The target is a cupin type-2 domain-containing protein from Thermotogota.

Target sequence, possibly one domain of the protein: MKKVNMKELPVIFQKEGIKAKRIYDREAAQANIITIEPGYTLPLHTVPVDIFMFVLEGKGRFTIGDECFELTKHELIEGPKDVPHGIENTGNDPLKVLVVKTPRG

Starting nanobody, numbered sequentially along the chain: EVQLLESGGGLVQPGGSLRLSCAASGRTSSIFAMGWFRQAPGKGREFVATILWRSGYPYYGDSVKGRFTISRDNSKNTAYLQMNSLRAEDTAVYYCAAEGPGDGRLFKPESYDYWGQGTQVTVSS

Backbone model:
């Protein structure tokens, strides 16, 4: 088995203050680290599988359907499949979020 | 606290347009979202639109999508609602509202801490 250090992984997506790194990718689950710079928003979108999101660093406002939640380090929120969700970085530092799809979809 | 000063209502024919404004003053750093609800006679308050203050990301109620546009000018602490293609069913008192810190529901009036006095919008021939 090999350990993975996210610092050494490539950016697989970058647009307007948002970066993503894929840290795990199997049929049963896909895990990404999303980094959002201060003042930027990951727009509302849907995915066809359930996800959960866990804050590693920073703080943000998470919109799930018509609900919003302020989350900081070590807090988790679920994203049900086909329910729109988005993330705004409300802090002054980068917001890092672990996003896991189960299954990968 | 936060005070909301509304303007822009009135009487308009079907198909016409109006622009509502809502200027915030006081402790405006506590505002996370600003938007409008409306209330027709005998009905509850219906969500119209809201805008996330820092990002400028807008949300719309289903009945107004494609016809209304919400925007904001941070330098003036002011939100705007451009209402196009107005219909008789848009007739209501429109209330500007601002959401403070905390968890909440963007489309629910209970999540909004600050309210304007309301502006009548009447769509009639």
């Amino acid at each position: 088995m090999k350990k993975v250090n996210m610092k050494e992984l490539p950016v697989i997506f970058q647009k307007e203050g948002i970066k993503a790194k894929r840290i795990y990718d199997r049929e049963a689950a896909q895990a990404n680290i999303i980094t959002i710079e201060p003042g930027y928003t990951l727009p509302l979108h849907t995915v066809p599988v359930d996800i959960f999101m866990f804050v590693l660093e920073g703080k943000g406002r998470f919109t799930i359907g018509d609900e919003c939640f302020e989350l900081t380090k070590h807090e988790l929120i679920e994203g049900p499949k086909d329910v729109p969700h988005g993330i705004e970085n409300t802090g002054n530092d980068p917001l890092k979020v672990l996003v896991v799809k189960t299954p990968r979809g | 606290e936060v005070q909301l000063l509304e303007s822009g209502g009135g009487l308009v024919q079907p198909g016409g347009s109006l622009r509502l404004s809502c200027a915030a003053s006081g402790r405006t750093s506590s505002i996370f979202a600003m938007g409008w609800f409306r209330q027709a006679p005998g009905k509850g308050r219906e969500f119209v639109a809201t805008i996330l203050w820092r990002s400028g990301y807008p949300y719309y109620g289903d009945s107004v999508k494609g016809r209304f546009t919400i925007s904001r000018d941070n330098s003036k602490n002011t939100a705007y609602l451009q209402m196009n293609s107005l219909r008789a069913e848009d007739t209501a008192v429109y209330y500007c509202a601002a959401e403070g810190p905390g968890d909440g529901r963007l489309f629910k009036p209970e999540s909004y801490d600050y309210w304007g006095q309301g502006t009548q919008v009447t769509v009639s021939s």

All structures and binding effects here come from computer predictions, not experiments.

Step 1 changes the nanobody's Arg54 to Thr and Gly104 to Leu, and the predicted effect is strongly negative. In the parent sequence, Arg54 in CDR2 hydrogen bonds to the backbone of target Thr90, while Gly104 in CDR3 pairs backbone to backbone with target Cys68. The variant cannot be placed reliably. Threonine may be too short, or leucine may crowd the backbone pairing.

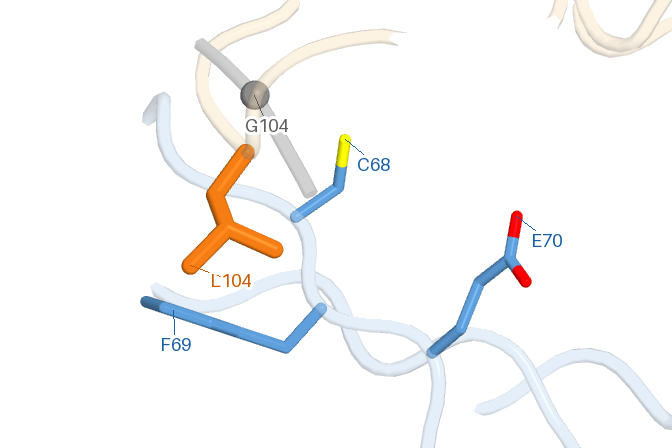
Gly104 to Leu, overlaid near target Cys68, Phe69 and Glu70, with the old side chain gray, the new one orange and target residues blue. Throughout, dashed lines are the polar contacts of just the one model drawn; the description keeps to bonds found in a majority of the models.

Step 2 tries Glu99 to Ser with Leu106 to His, both in CDR3. The predicted effect is strongly negative, with no dependable binding position. Serine cannot reproduce Glu99's salt bridge with target Arg61. Leu106 bonds through its backbone to target Asp66 and rests against Cys68, a contact that may suit polar histidine less well.

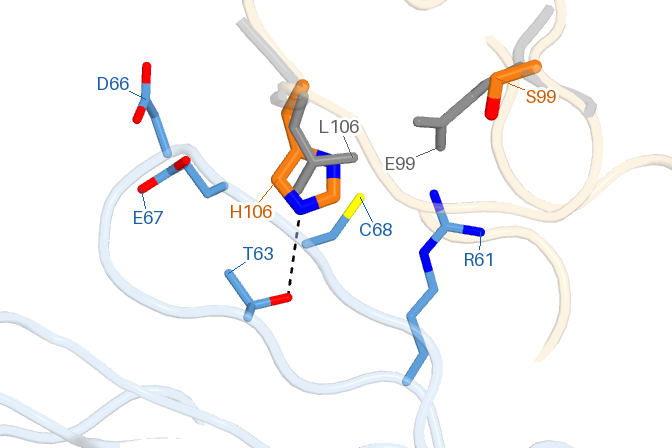
Leu106 to His and Glu99 to Ser, with target Arg61, Asp66 and Cys68.

In step 3, Ser55 to Asp and Gly102 to Ala have a strongly positive predicted effect. Ser55 in CDR2 hydrogen bonds to target Thr41 and Glu88, whereas Asp55 sits against Pro43 and bonds to the Leu44 backbone. Ala102 gives up glycine's backbone bonds to target Arg61 and Glu70 and only grazes Cys68.

Elsewhere, nanobody Arg54 gains a bond to the target's Gly39 backbone and Tyr57 meets target Pro84, while Tyr59 leaves target Leu44. A carboxylate is a good partner for a backbone NH, so Asp55 may be anchoring CDR2 in a new position, although neither replacement is tested alone. This becomes the parent sequence.

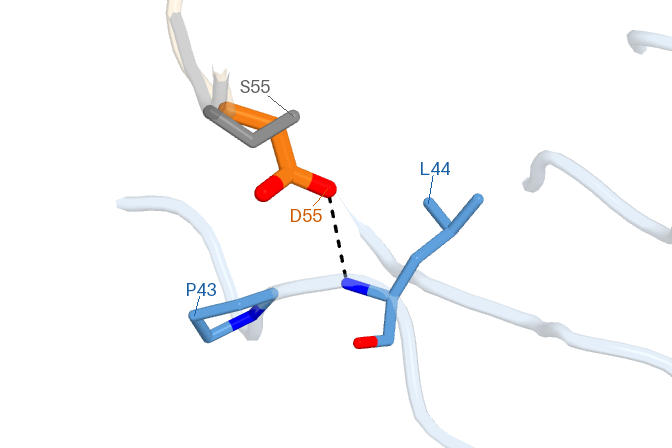
Ser55 to Asp, overlaid beside target Pro43 and Leu44.

Step 4 combines Ala102 to Gly with Phe107 to Ile, and the predicted effect is positive. Restoring glycine brings back the backbone bonds to target Arg61 and Glu70, and Ile107 lies against target Asp66 as phenylalanine did. The recovered bonds are a plausible explanation, but isoleucine may contribute too. Both replacements join Asp55 in the parent sequence.

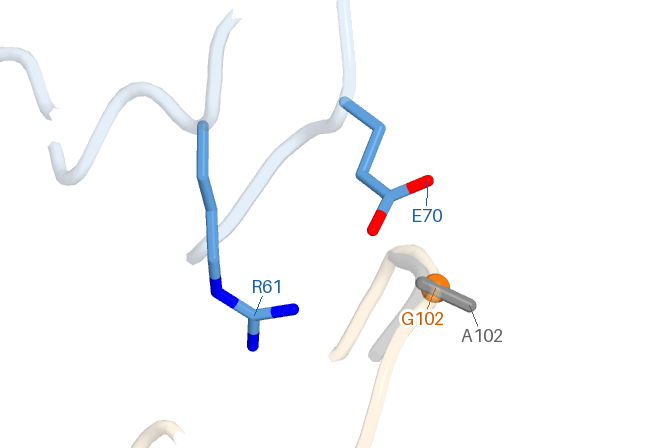
Ala102 to Gly, with target Arg61 and Glu70.

For step 5, Gly100 to Ser plus Gly102 to Leu, the predicted effect is strongly negative. Gly100 only brushes target Arg61, but Gly102 bonds to both Arg61 and Glu70. No convincing complex emerges. Glycine allows close approaches and unusual backbone angles, which added side chains could prevent.

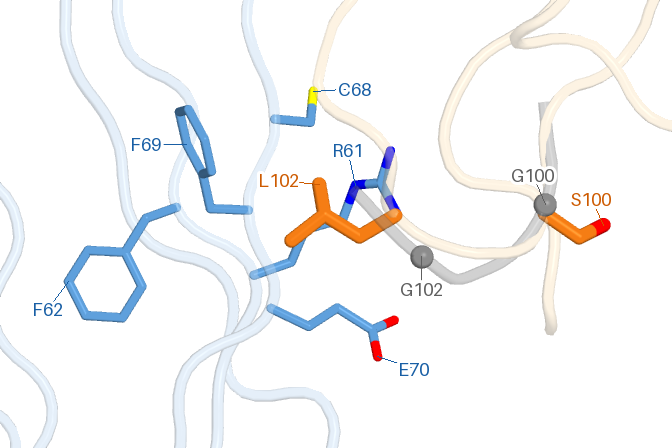
Gly102 to Leu and Gly100 to Ser, overlaid near target Arg61, Phe69 and Glu70.

Gly100 to Gln and Arg105 to Trp, in step 6, give a strongly negative predicted effect. In the current parent sequence, Arg105 forms a salt bridge with target Asp66 and lies along Glu67. Tryptophan offers this acidic patch bulk without charge, and glutamine may crowd the loop near target Arg61. The variant's placement is too uncertain to tell.

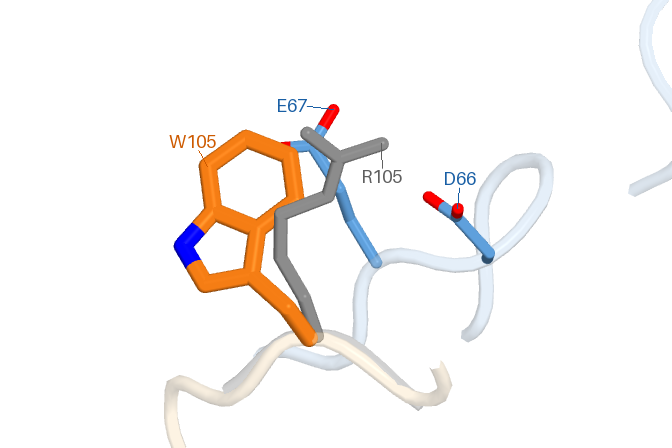
Arg105 to Trp, overlaid beside target Asp66 and Glu67.

Step 7 takes Phe32 to Leu and Ile107 to Leu. Although both stay hydrophobic, the predicted effect is strongly negative and the docking is unreliable. Phe32 in CDR1 packs against target Arg61, Glu88 and Thr90, a surface leucine may not cover as well as a flat ring. The change in branching at position 107, beside target Asp66, could also matter.

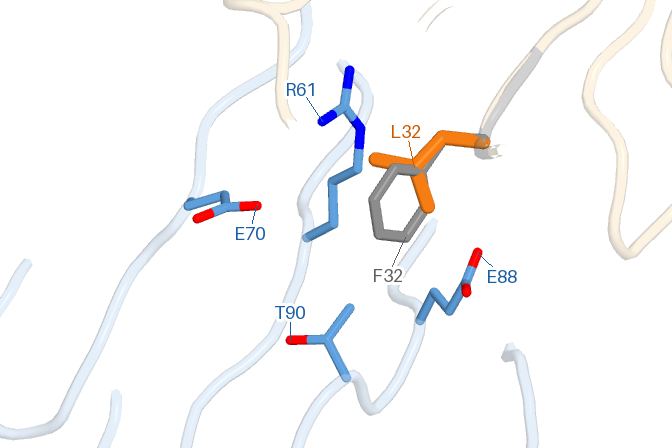
Phe32 to Leu, overlaid among target Arg61, Glu88 and Thr90.

With Gly104 to Ala and Leu106 to Asp in step 8, the predicted effect is strongly negative. These positions hold CDR3 against the backbone of target Cys68 and Asp66, and the variant finds no clear pose. Even a methyl group may disturb that pairing, while Asp106 would trade hydrophobic packing for a negative charge near the target's own aspartate.

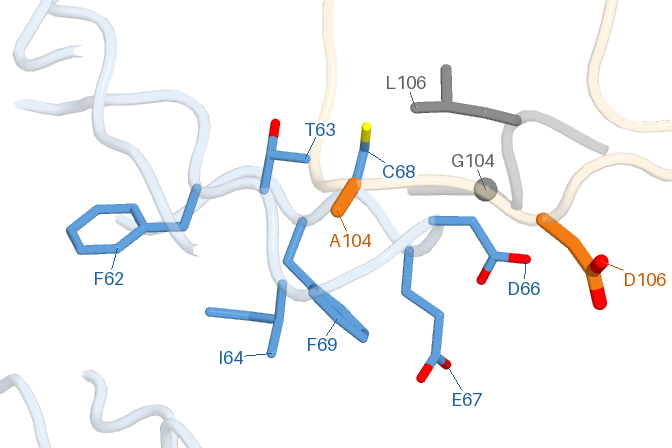
Gly104 to Ala and Leu106 to Asp, overlaid near target Asp66, Glu67 and Cys68.

Step 9 changes Asp55 to Ser and Arg105 to Lys, for a negative predicted effect. Ser55 loses the contacts with target Pro43 and Leu44 and only skims Thr41. Lys105 still lies along target Asp66 and Glu67 but forms no salt bridge, so charge alone may not substitute for arginine's geometry. A new contact between nanobody Leu52 and target Thr63 does not appear to compensate.

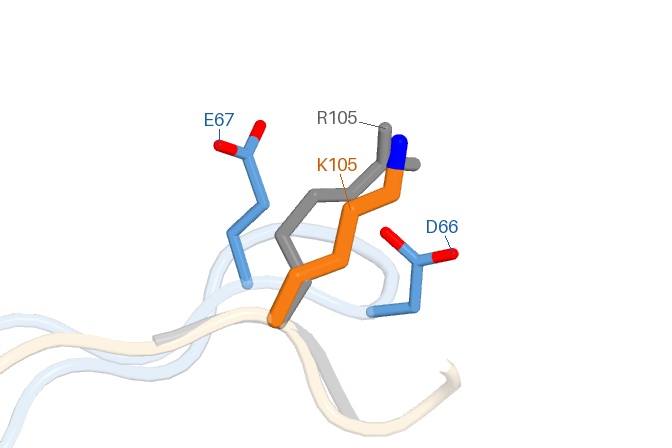
Arg105 to Lys, with target Asp66 and Glu67.

Step 10 tries Asp55 to Asn and Arg105 to Asn. Here the predicted effect is strongly negative, and no trustworthy complex forms. Neutral Asn55 may hold the target's Leu44 backbone less firmly, and Asn105 cannot make the salt bridge with target Asp66.

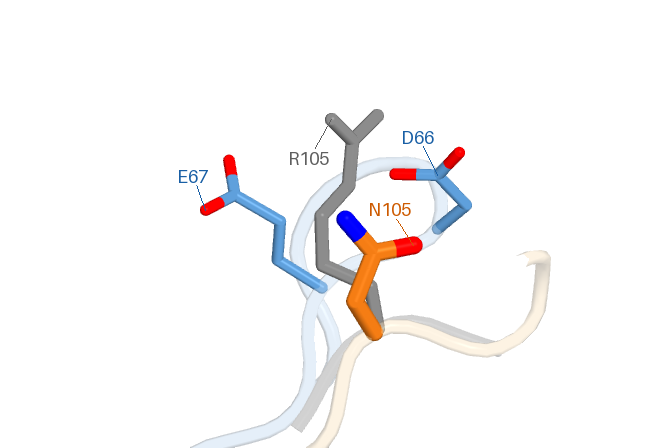
Arg105 to Asn, overlaid next to target Asp66 and Glu67.

In step 11, Leu52 to Ile and Asp103 to His produce a strongly negative predicted effect. Leu52 in CDR2 packs against target Leu44, which isoleucine hardly reaches. His103 keeps aspartate's contact with target Phe69, but touches Cys68 and bonds to its backbone instead of Glu70's. Nanobody Gly102 also loses its bond to Glu70, and Phe32 trades target Thr90 for Cys68. Together these changes suggest that the loops have slipped along the target.

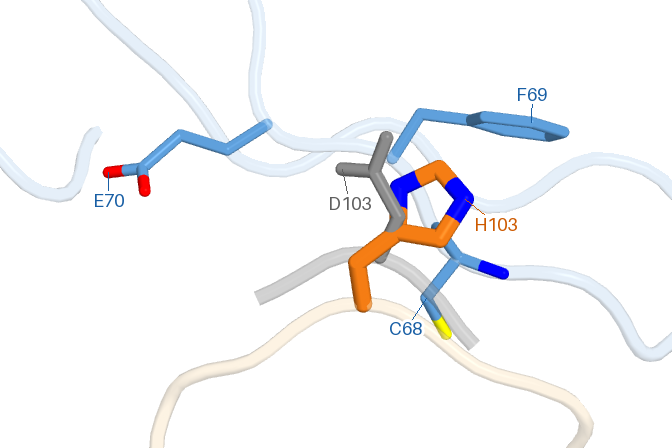
Asp103 to His, with target Cys68, Phe69 and Glu70.

Step 12 pairs Phe32 to His with Leu106 to Arg, and its predicted effect is strongly negative. Both put polar groups where hydrophobic ones pack, Phe32 against target Arg61, Glu88 and Thr90, and Leu106 against Asp66 and Cys68. With the pose unresolved, there is no evidence that arginine benefits from the nearby acid.

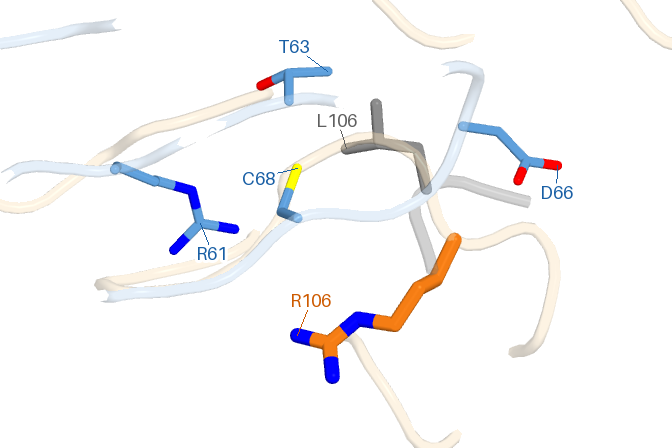
Leu106 to Arg, overlaid near target Thr63, Asp66 and Cys68.

For Gly102 to Glu with Arg105 to Gln, step 13, the predicted effect is strongly negative, without a credible binding mode. Glutamate could in principle pair with target Arg61, but it brings bulk and a like charge toward Glu70, where glycine bonds through its backbone. Glutamine also removes the charge facing target Asp66.

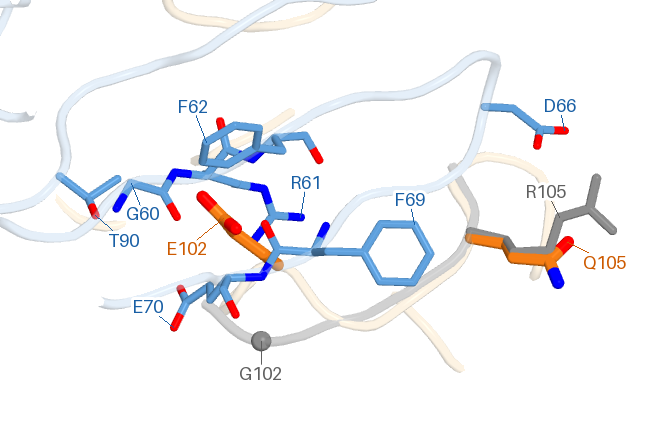
Gly102 to Glu and Arg105 to Gln, overlaid near target Arg61, Asp66 and Glu70.

Step 14 makes Asp103 to Thr and Arg105 to Ser, and the predicted effect is negative. Thr103 preserves both the packing on target Phe69 and the bond to the Glu70 backbone. Ser105 scarcely reaches target Asp66 and Glu67, so the missing salt bridge is the more visible cost, though threonine may share the responsibility.

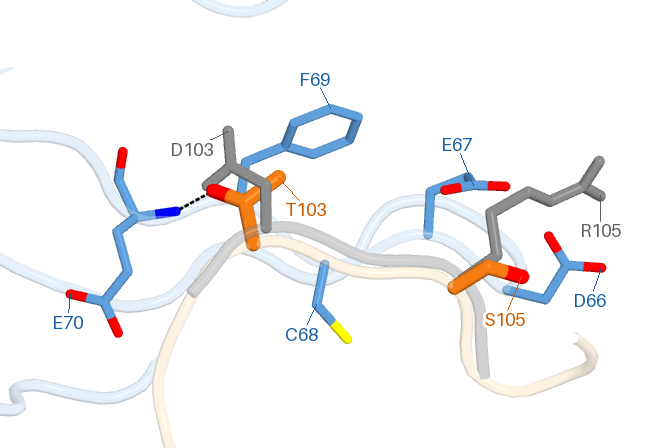
Asp103 to Thr and Arg105 to Ser, with target Asp66, Glu67, Phe69 and Glu70.

Leu52 to Gly and Asp103 to Asn follow in step 15, with a strongly negative predicted effect. Asn103 retains the contacts with target Phe69 and Glu70. Gly52, however, has no lasting contact with the target, and nanobody Asp55 loses its bond to the target's Leu44 backbone. Leucine's packing on Leu44 may therefore help hold CDR2 in place.

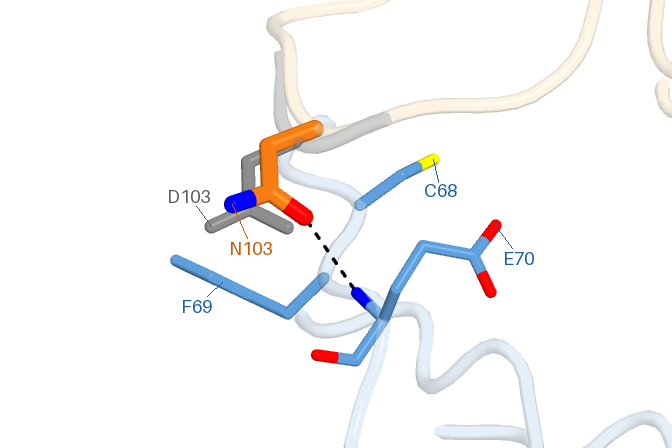
Asp103 to Asn, with target Cys68, Phe69 and Glu70.

Step 16 changes Phe32 to Asp and Asp55 to Pro. The predicted effect is strongly negative, leaving the nanobody's position uncertain. Asp32 would replace a broad ring with a small acid near target Glu88, and proline has no side-chain group to bond with the target's Leu44 backbone.

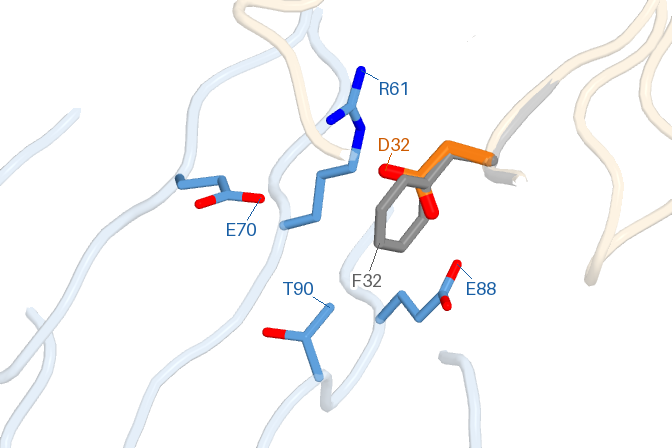
Phe32 to Asp, overlaid among target Arg61, Glu88 and Thr90.

In step 17, Arg54 to Lys with Gly102 to Asp has a strongly negative predicted effect and yields no reliable pose. In this parent sequence, Arg54 packs against target Glu88 and forms a salt bridge with it. Lysine keeps the charge but lacks arginine's broad bonding group, while Asp102 may crowd or repel target Glu70.

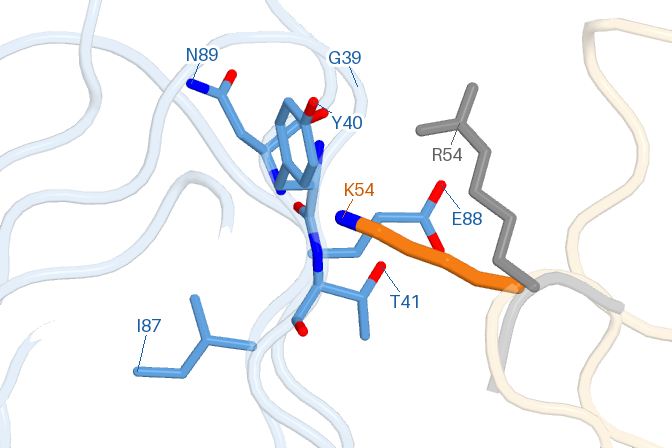
Arg54 to Lys, overlaid near target Gly39, Thr41 and Glu88.

Step 18 tries Leu52 to Tyr and Asp55 to Glu, and the predicted effect is strongly negative. Both enlarge side chains that meet target Leu44, one by packing and the other by a hydrogen bond. Crowding is a reasonable guess, but the complex is too poorly defined to confirm it.

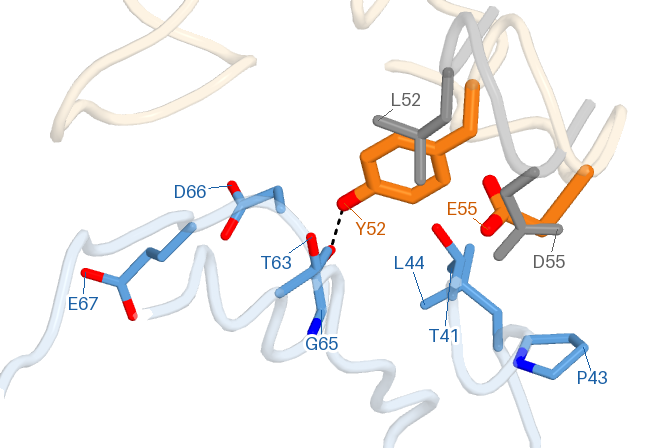
Leu52 to Tyr and Asp55 to Glu, overlaid near target Pro43, Leu44 and Thr63.

The best design overall comes from step 4 and differs from the start by Ser55 to Asp and Phe107 to Ile. Its predicted binding is far better than the starting nanobody's, with moderate confidence in the interface.

Final sequence: EVQLLESGGGLVQPGGSLRLSCAASGRTSSIFAMGWFRQAPGKGREFVATILWRDGYPYYGDSVKGRFTISRDNSKNTAYLQMNSLRAEDTAVYYCAAEGPGDGRLIKPESYDYWGQGTQVTVSS

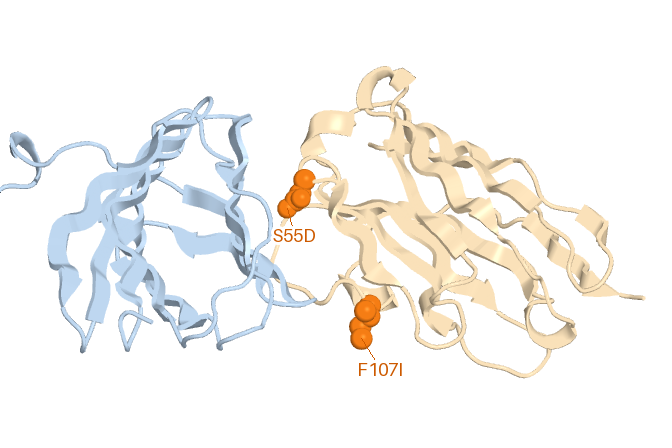
The final complex, with the target pale blue, the nanobody pale orange and side chains that differ from the start as orange spheres.

For this target, the predictions favor a CDR3 that runs closely along target Asp66 to Glu70, with nanobody Gly102, Gly104 and Leu106 supplying backbone bonds. Glu99 and Arg105 provide complementary charges for target Arg61 and Asp66, and Ile107 packs beside Asp66. At position 103, Asp, Asn and Thr all make the same contacts, though only Asp appears in the best design.

In the other loops, the predictions favor an aromatic Phe32 over target Arg61, Glu88 and Thr90, and Arg54 opposite Glu88. Target Leu44 takes hydrophobic packing from Leu52 and Tyr57 and a backbone bond from the short, acidic Asp55, while nanobody Tyr59 meets target Gly65 and Asp66.

They argue against adding bulk at the CDR3 glycines, putting polar groups at 32 or 106, reshaping Leu52 or Asp55, and giving up the salt bridges. Since every step changes two residues, these single-position preferences remain inferences.